What does a small protein need in order to hold a surface that is crowded with positive charge, yet broken up by small, nearly featureless residues? Long basic side chains call for acidic partners or for flat, greasy cover. Glycines and alanines offer little to grip except their backbone. A binder here has to do both jobs at once.

The target is a bacterial GYD family protein, and its sequence, possibly one domain of the whole, is: MARYVTLIRLTEQGAKGIKKSTGRARAFREAAGKAGVRVEAQYWTTGGYDGLLVVSAADEKNVLRCLTELAAAGNVHTETLQAFDAREFESIVGKRSSSIRPN

The binder is an 84-residue minibinder, and its starting sequence is: SKEKEKKADELIDDLADIIHKANKKDNIDVSKKQLKKNAKANLKEYIKEGLSDEEIAKFFLKGQPKEYKKQMLKRLKKVLKVMN

Predicted starting complex, target first:
Amino acid sequence: MARYVTLIRLTEQGAKGIKKSTGRARAFREAAGKAGVRVEAQYWTTGGYDGLLVVSAADEKNVLRCLTELAAAGNVHTETLQAFDAREFESIVGKRSSSIRPN
Amino acid sequence: SKEKEKKADELIDDLADIIHKANKKDNIDVSKKQLKKNAKANLKEYIKEGLSDEEIAKFFLKGQPKEYKKQMLKRLKKVLKVMN
């Protein structure tokens, strides 16, 4: 299972049609679900970004395809980070295997 | 209720079968189990957002192959009747 955080900035087109933004997000959620990509969280944000997605899939190529199609629609620019929850991160760096510490 | 949840789960399973067939036409290889989980999660989210059945159907069917939309809609209406 691979997980990603996608940071979103509106294009000029996306900003002009901002009232359609929630509908576009729901359409993306459905297209993603069909393609085996789960949208775990979605927010509209303030500051340097306009939104955030958290997505996951068993096959990361499906995530790339969905995000490419999202960008191709022309309403958003995306920046994508691979993300790990605590259990996933522990599997990478390991848990403590020794509990004894000299004082 | 547990009885409503069991019926909804059976109807979503039928819906996932149809989505799985439609995906094969589009050469998309995603397991029925994953499609069912995603459909259930999406429907719950739309209901929580307060979308009408018509709005949910619009989003759910968008991008689906034309020849499957009618049977998907019929099944979706049954699911929404139970989940609401």

The structures and effects described here are all computed: likely, but not verified by any experiment.

The site on the target combines Arg26, Arg29, Lys34 and Arg38 with a lone acid, Glu30, and with small residues such as Ala27, Gly33, Ala35, Gly36 and Ala58. The model finds no clear placement for the starting binder, so the earliest comparisons come without reliable contacts. Each design below is compared with the running best.

What happens if the binder's Leu51, in the loop after its second helix, becomes an aromatic residue through the swap Leu51Phe?

Result: The swap is predicted to weaken binding, and the starting design stays the running best. Neither version settles into a clear pose, so no contact explains the drop. Phenylalanine is bulkier and flatter than leucine, but whether that matters here can't be read from the model.

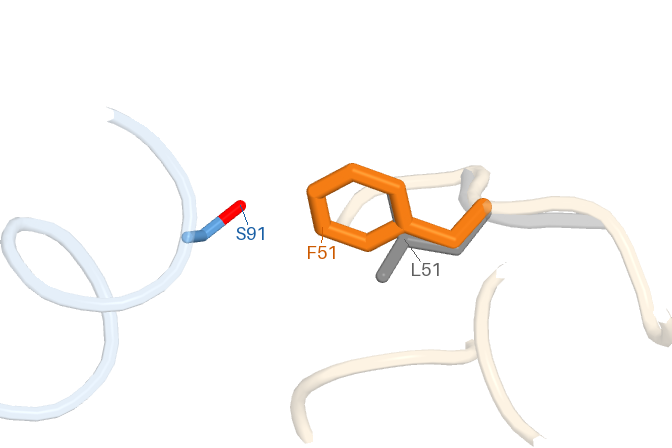
Leu51Phe, with the old side chain in gray, the new one in orange and the target's Ser91 in blue; the old binder is laid onto the new pose. Each close-up shows one of several predicted models, with close polar atoms joined by dashes; the description keeps to bonds found in a majority of the models.

What if two binder positions change together, Tyr46Asn in the second helix and Leu51Val in the loop that follows?

Result: Computed binding goes down, and the running best is unchanged. The pair trades an aromatic ring for a small polar group and shortens a greasy side chain. Contacts are again unresolved, and the two swaps can't be told apart.

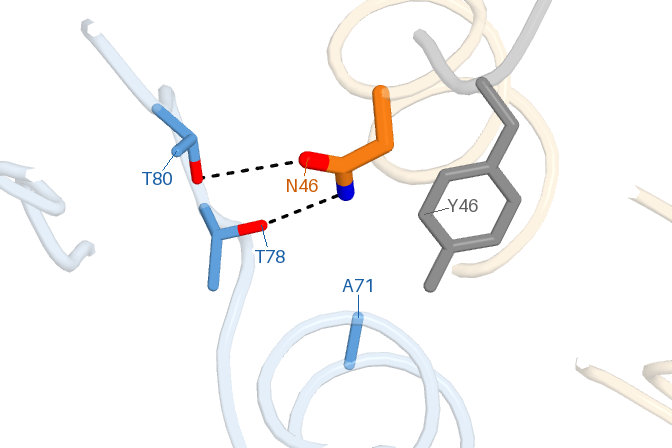
Tyr46Asn, with the old binder laid onto the new pose, near the target's Ala71, Thr78 and Thr80.

What does one added hydroxyl do on the binder's third helix, in the swap Phe59Tyr?

Result: The predicted effect is positive, and Tyr59 is carried forward in the running best. The new tyrosine rests against the target's Gly23 and Arg26. With no dependable pose for Phe59, the contacts can't show what the hydroxyl itself contributes.

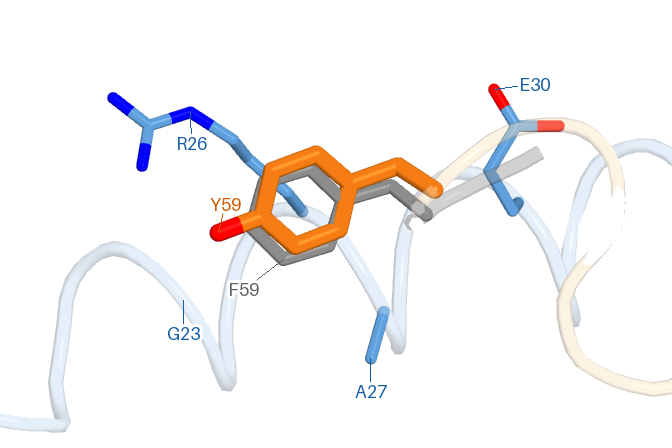
Phe59Tyr, shown with the target's Gly23, Arg26, Ala27 and Glu30.

Can a negative charge replace a neutral amide on the binder's second helix, as in Gln34Glu?

Result: This design is predicted to bind far more tightly, and Glu34 joins Tyr59 in the running best. Gln34 only grazes the target's Met1 and Gly36. Glu34 sits firmly against Gly36, and its side chain hydrogen-bonds to the backbone of Ala58. Elsewhere, the binder's Ile19, Tyr59 and Phe60 gain contacts with Lys34, Ala27 and Glu30, while Asn23 and Asp26 lose theirs with Lys34 and Asn42 loses a hydrogen bond to Glu30. A likely reason is that an acid suits so basic a surface better than a neutral amide does.

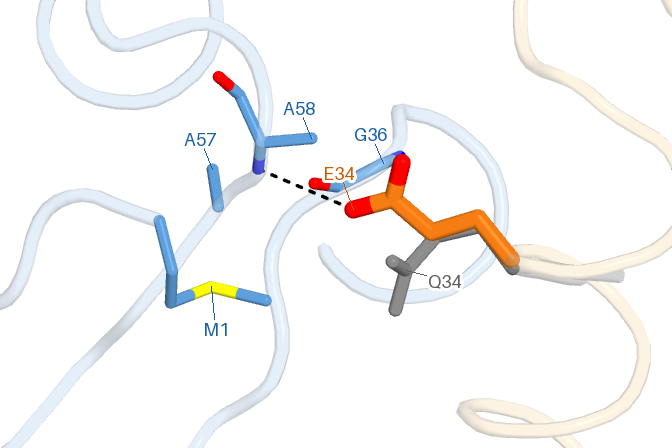
Gln34Glu, shown with the target's Met1, Gly36, Ala57 and Ala58.

Does the loop after the third helix accept a ring in place of a long, flexible chain, in the swap Lys62His?

Result: The calculation strongly disfavors it, and the running best stays as it is. Lys62 makes only slight contact with the target's Ala27, and His62 makes no lasting contact at all. So small a loss doesn't account for so large a drop, and the cause stays open.

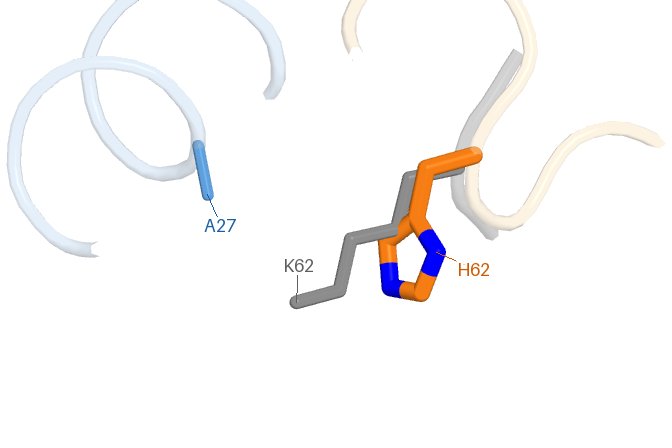
Lys62His, shown with the target's Ala27.

With a clearer pose now available, what does the rigid swap Leu51Pro do in the loop after the second helix?

Result: Computed binding goes down sharply, and Leu51 is kept. In the running best, Leu51 lies against the target's Arg26. The proline version has no clear pose, so its contacts are unknown. Proline restricts the backbone, which may disturb this loop.

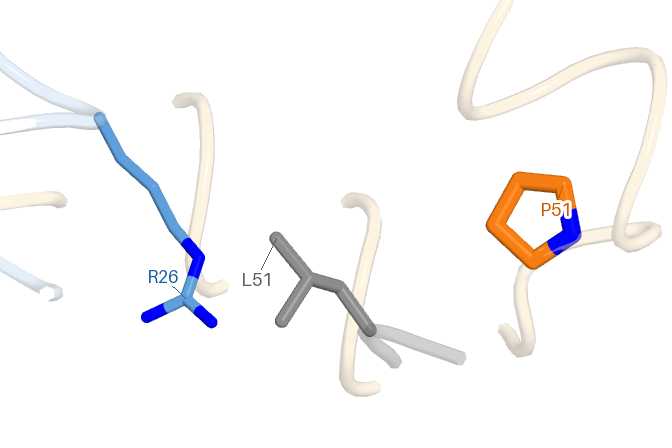
Leu51Pro, with the variant laid onto the earlier design's pose, near the target's Arg26.

What if two aromatic residues go at once, through Tyr46Leu on the second helix and Tyr59Gln on the third?

Result: The pair is predicted to weaken binding severely, and both tyrosines stay in the running best. Tyr46 covers the target's Arg29 and Glu30 and hydrogen-bonds to Glu30, while Tyr59 leans on Gly23, Arg26 and Ala27. The double variant has no settled pose. Leucine can't supply Tyr46's side-chain hydrogen bond, which may be part of the cost, but the design doesn't show which swap does the harm.

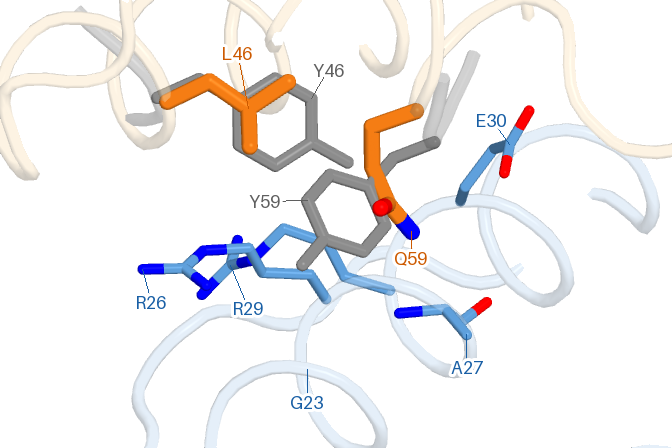
Tyr46Leu and Tyr59Gln, shown with the target's Gly23, Arg26, Ala27, Arg29 and Glu30.

Does the third helix need a ring at position 60, or will a smaller greasy side chain serve, as in Phe60Leu?

Result: The calculation disfavors the swap, and Phe60 remains. Phe60 covers the target's Glu30 and Lys34, and its backbone hydrogen-bonds to Lys34. Leu60 keeps only Glu30. The binder's Ala41 and Gly63 pick up contacts with Arg38 and Lys34, but Ile19 lets go of Lys34, Tyr46 no longer rests on Glu30, and Glu34 loses its hydrogen bond to the backbone of Ala58. Leucine is probably too small to cover the same patch.

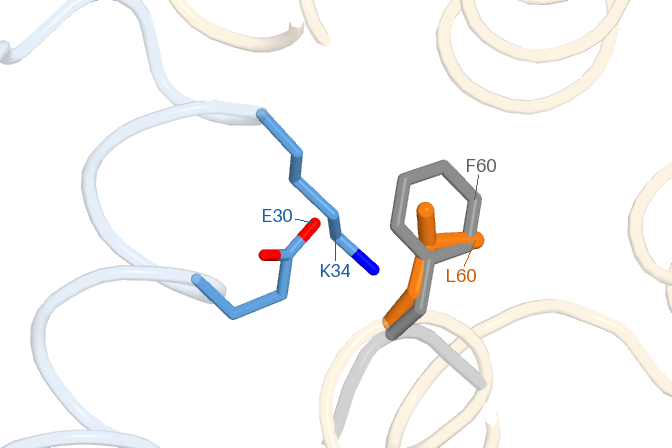
Phe60Leu, shown with the target's Glu30 and Lys34.

What does polarity do in the loop between the first two helices, where Val30Ser swaps a greasy side chain for a hydroxyl?

Result: Binding is predicted to be much weaker, and Val30 stays. Val30 nestles against the target's Ala35 and Gly36, whereas Ser30 holds nothing steadily. The binder's Ile28 gains Ala35 and the backbone of Asp29 bonds to Asn62, but Asp29 also comes near the target's Asp59, a like charge, and Glu45 and Tyr46 lose Arg29. Serine is smaller and more polar, so it probably makes a poorer partner for this small, nonpolar patch.

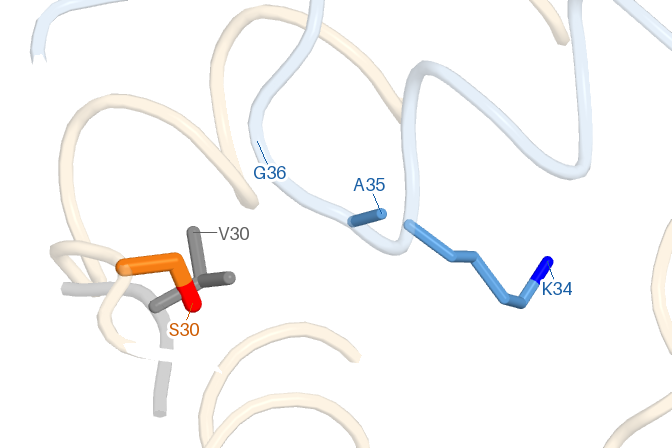
Val30Ser, shown with the target's Lys34, Ala35 and Gly36.

Can a greasy side chain stand in for an amide in the middle of the second helix, in Asn38Leu?

Result: The predicted effect is strongly negative, and the running best keeps Asn38. That asparagine touches the target's Gly33 and Arg38, and its side chain hydrogen-bonds to the backbone of Gly33. Leucine is of similar size but can't form that bond, which plausibly explains the loss. The variant has no clear pose to confirm it.

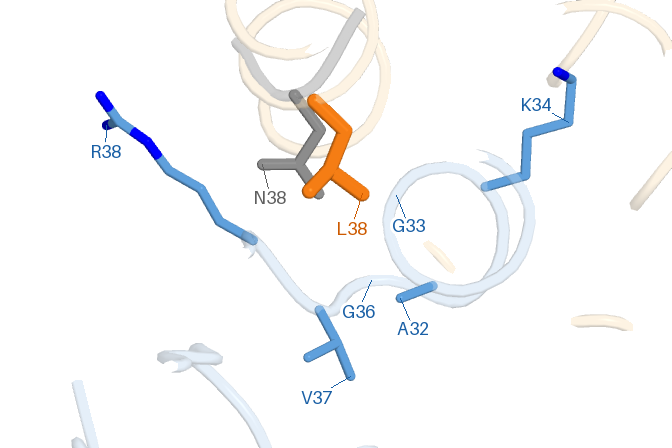
Asn38Leu, with the variant laid onto the earlier design's pose, near the target's Ala32, Gly33, Lys34, Gly36, Val37 and Arg38.

Would a large aromatic residue find more to hold in the loop before the second helix, as in Ile28Trp?

Result: Computed binding falls steeply, and Ile28 stays. Yet the contacts grow: Ile28 only brushes the target's Lys34 and Ala35, while Trp28 sits on Ala35 and Arg65 and its side chain hydrogen-bonds to the backbone of Ala35. The contacts don't explain this result. Tryptophan's bulk may carry a cost that they don't show.

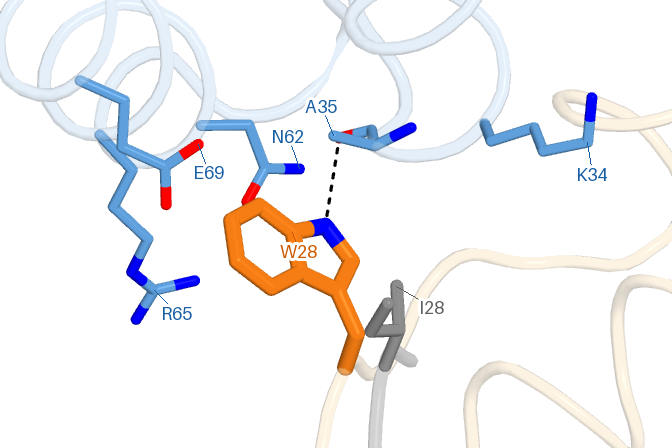
Ile28Trp, shown with the target's Lys34, Ala35, Asn62, Arg65 and Glu69.

If position 60 takes a larger ring instead of a smaller side chain, what does Phe60Trp do?

Result: This swap is predicted to bind much more weakly, and Phe60 is retained. Trp60 still covers the target's Glu30 but gives up Lys34, both the packing and the backbone hydrogen bond. Leucine at this position loses the same two contacts, so phenylalanine's intermediate size is probably what fits.

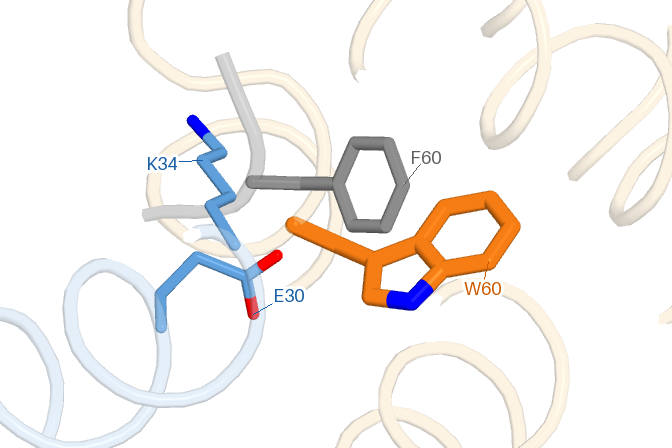
Phe60Trp, shown with the target's Glu30 and Lys34.

And at position 59 on the same helix, how does the larger ring of Tyr59Trp compare?

Result: Binding is predicted to weaken, and Tyr59 stays. Trp59 touches the same three target residues, Gly23, Arg26 and Ala27, so the change shows up elsewhere. The binder's Glu34 now rests on Ala58 but loses Gly36 and its hydrogen bond to the backbone of Ala58. Ile19 loses Lys34, while Ala41 and Tyr46 gain Arg38 and Arg26. The extra bulk may shift the binder slightly.

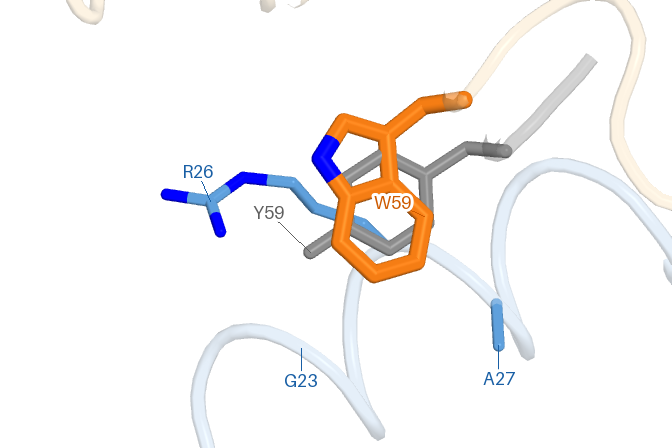
Tyr59Trp, shown with the target's Gly23, Arg26 and Ala27.

What if one acid on the second helix is shortened and another is reversed in charge, through Glu34Asp and Glu49Lys together?

Result: The calculation strongly disfavors the pair, and both glutamates remain. Glu34 makes its contacts at Gly36 and Ala58, and Glu49 forms a salt bridge with the target's Arg26. The variant has no clear pose. Lysine would set a positive charge near Arg26, a likely source of repulsion, but the share owed to each swap is unknown.

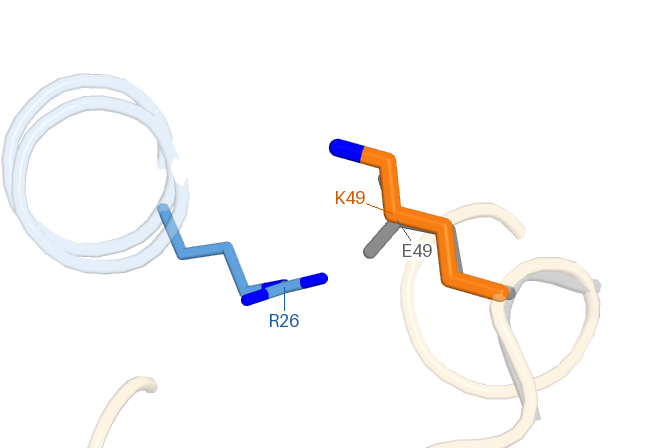
Glu49Lys, with the variant laid onto the earlier design's pose, near the target's Arg26.

What do Asn23Ser on the first helix and Lys37Arg on the second do as a pair?

Result: Together they are predicted to weaken binding greatly, and neither is kept. Asn23's side chain hydrogen-bonds to the backbone of the target's Lys34, while Ser23 makes no steady contact. Lys37 already sits near a like charge, Arg38, and Arg37 keeps that clash while also lying against Arg38. Serine's shorter reach may matter, but the pair can't be separated.

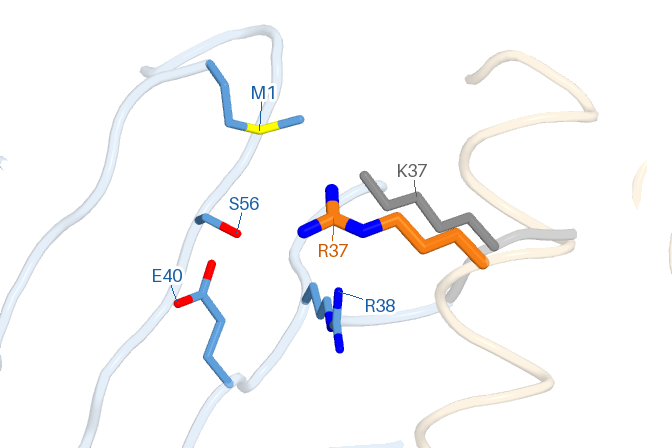
Lys37Arg, shown with the target's Met1, Arg38, Glu40 and Ser56.

What if position 37 reverses its charge while position 59 gives up its ring, in Lys37Glu with Tyr59Leu?

Result: Computed binding goes up, and both swaps are carried into the running best. Glu37 only skims the target's Arg38, but the like charge is gone. Leu59 covers Arg26 and Glu30 in place of Gly23, Arg26 and Ala27, and Glu34 loses its packing on Gly36. Relief of repulsion beside Arg38 is a reasonable explanation, though the gain can't be divided between the two swaps.

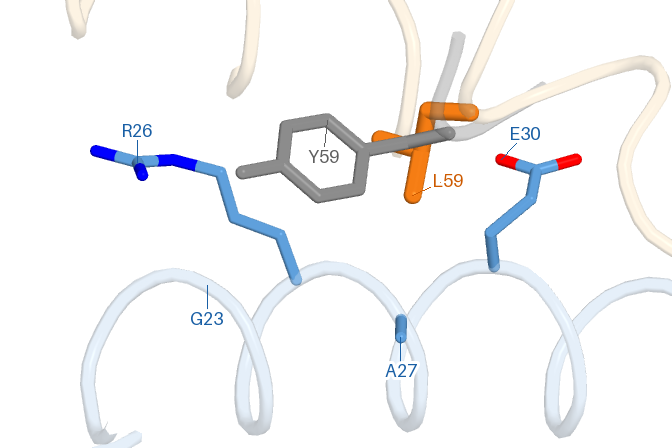
Tyr59Leu, shown with the target's Gly23, Arg26, Ala27 and Glu30.

Does the length of an acid matter on the second helix, when Glu45Asp keeps the charge but shortens the side chain?

Result: The swap is predicted to bind more weakly, and Glu45 stays. Glu45 lies along the target's Arg29. Asp45 forms a salt bridge with Arg29 instead, and the binder's Glu49 gains one too. The contacts look richer, so they don't explain the decline.

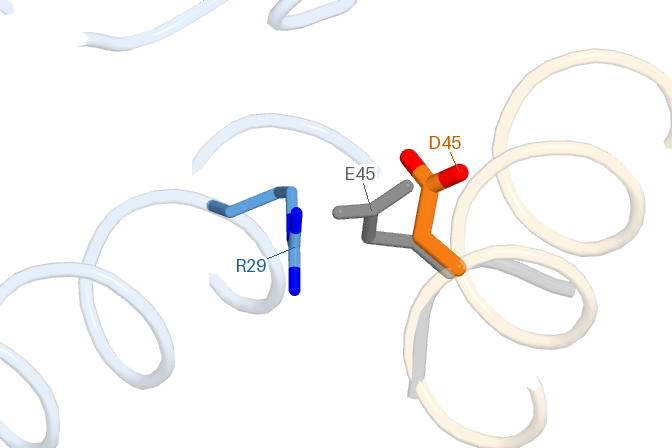
Glu45Asp, shown with the target's Arg29.

Which design stands as the overall best? It is the one carrying Gln34Glu, Lys37Glu and Leu59, the last reached from Phe59 by way of Tyr59. It is predicted to bind far more tightly than the starting design, and the model is confident of its pose. Its sequence is: SKEKEKKADELIDDLADIIHKANKKDNIDVSKKELKENAKANLKEYIKEGLSDEEIAKLFLKGQPKEYKKQMLKRLKKVLKVMN

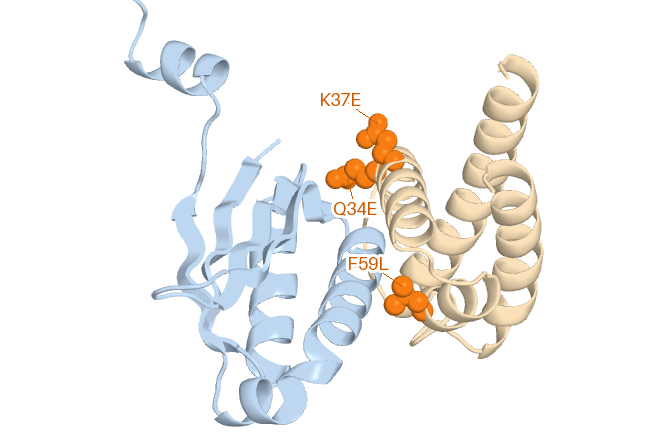
The whole final complex, with the target in pale blue, the binder in pale orange and the side chains that differ from the start as orange spheres.

So what does this target want from a binder, as far as the predictions go?

They favor acids facing the basic surface. Glu34 is the clearest case, far better than glutamine, with its side chain bonded to the backbone of Ala58. Glu49 pairs with Arg26, and Glu45 beside Arg29 is preferred to the shorter aspartate. At position 37, near Arg38, the favored design carries an acid rather than a base, though that swap was only modelled alongside another.

They favor side chains that can hydrogen-bond to the target's exposed backbone. Asn38 does this at Gly33, and leucine in its place is strongly disfavored. Asn23 at Lys34 and Asn42 at Arg29 do the same, but Asn23 was changed only within a pair and Asn42 never.

They favor greasy side chains of the right size. Phe60 over Glu30 and Lys34 is preferred to both leucine and tryptophan, and Val30 against Ala35 and Gly36 is preferred to serine. Leu51 beside Arg26 is preferred to phenylalanine and proline. Position 59 does best with leucine, in company with Glu37, and tryptophan there is worse than tyrosine. Tyr46 covers Arg29 and Glu30, and both pairs that remove it are predicted to do worse.

What the predictions advise against is extra bulk at positions 28, 59 and 60, proline at 51, and new positive charge facing the arginines, although that last point rests on paired swaps. They also suggest that adding contacts isn't enough: Ile28Trp and Glu45Asp both gain some, and both are predicted to bind more weakly.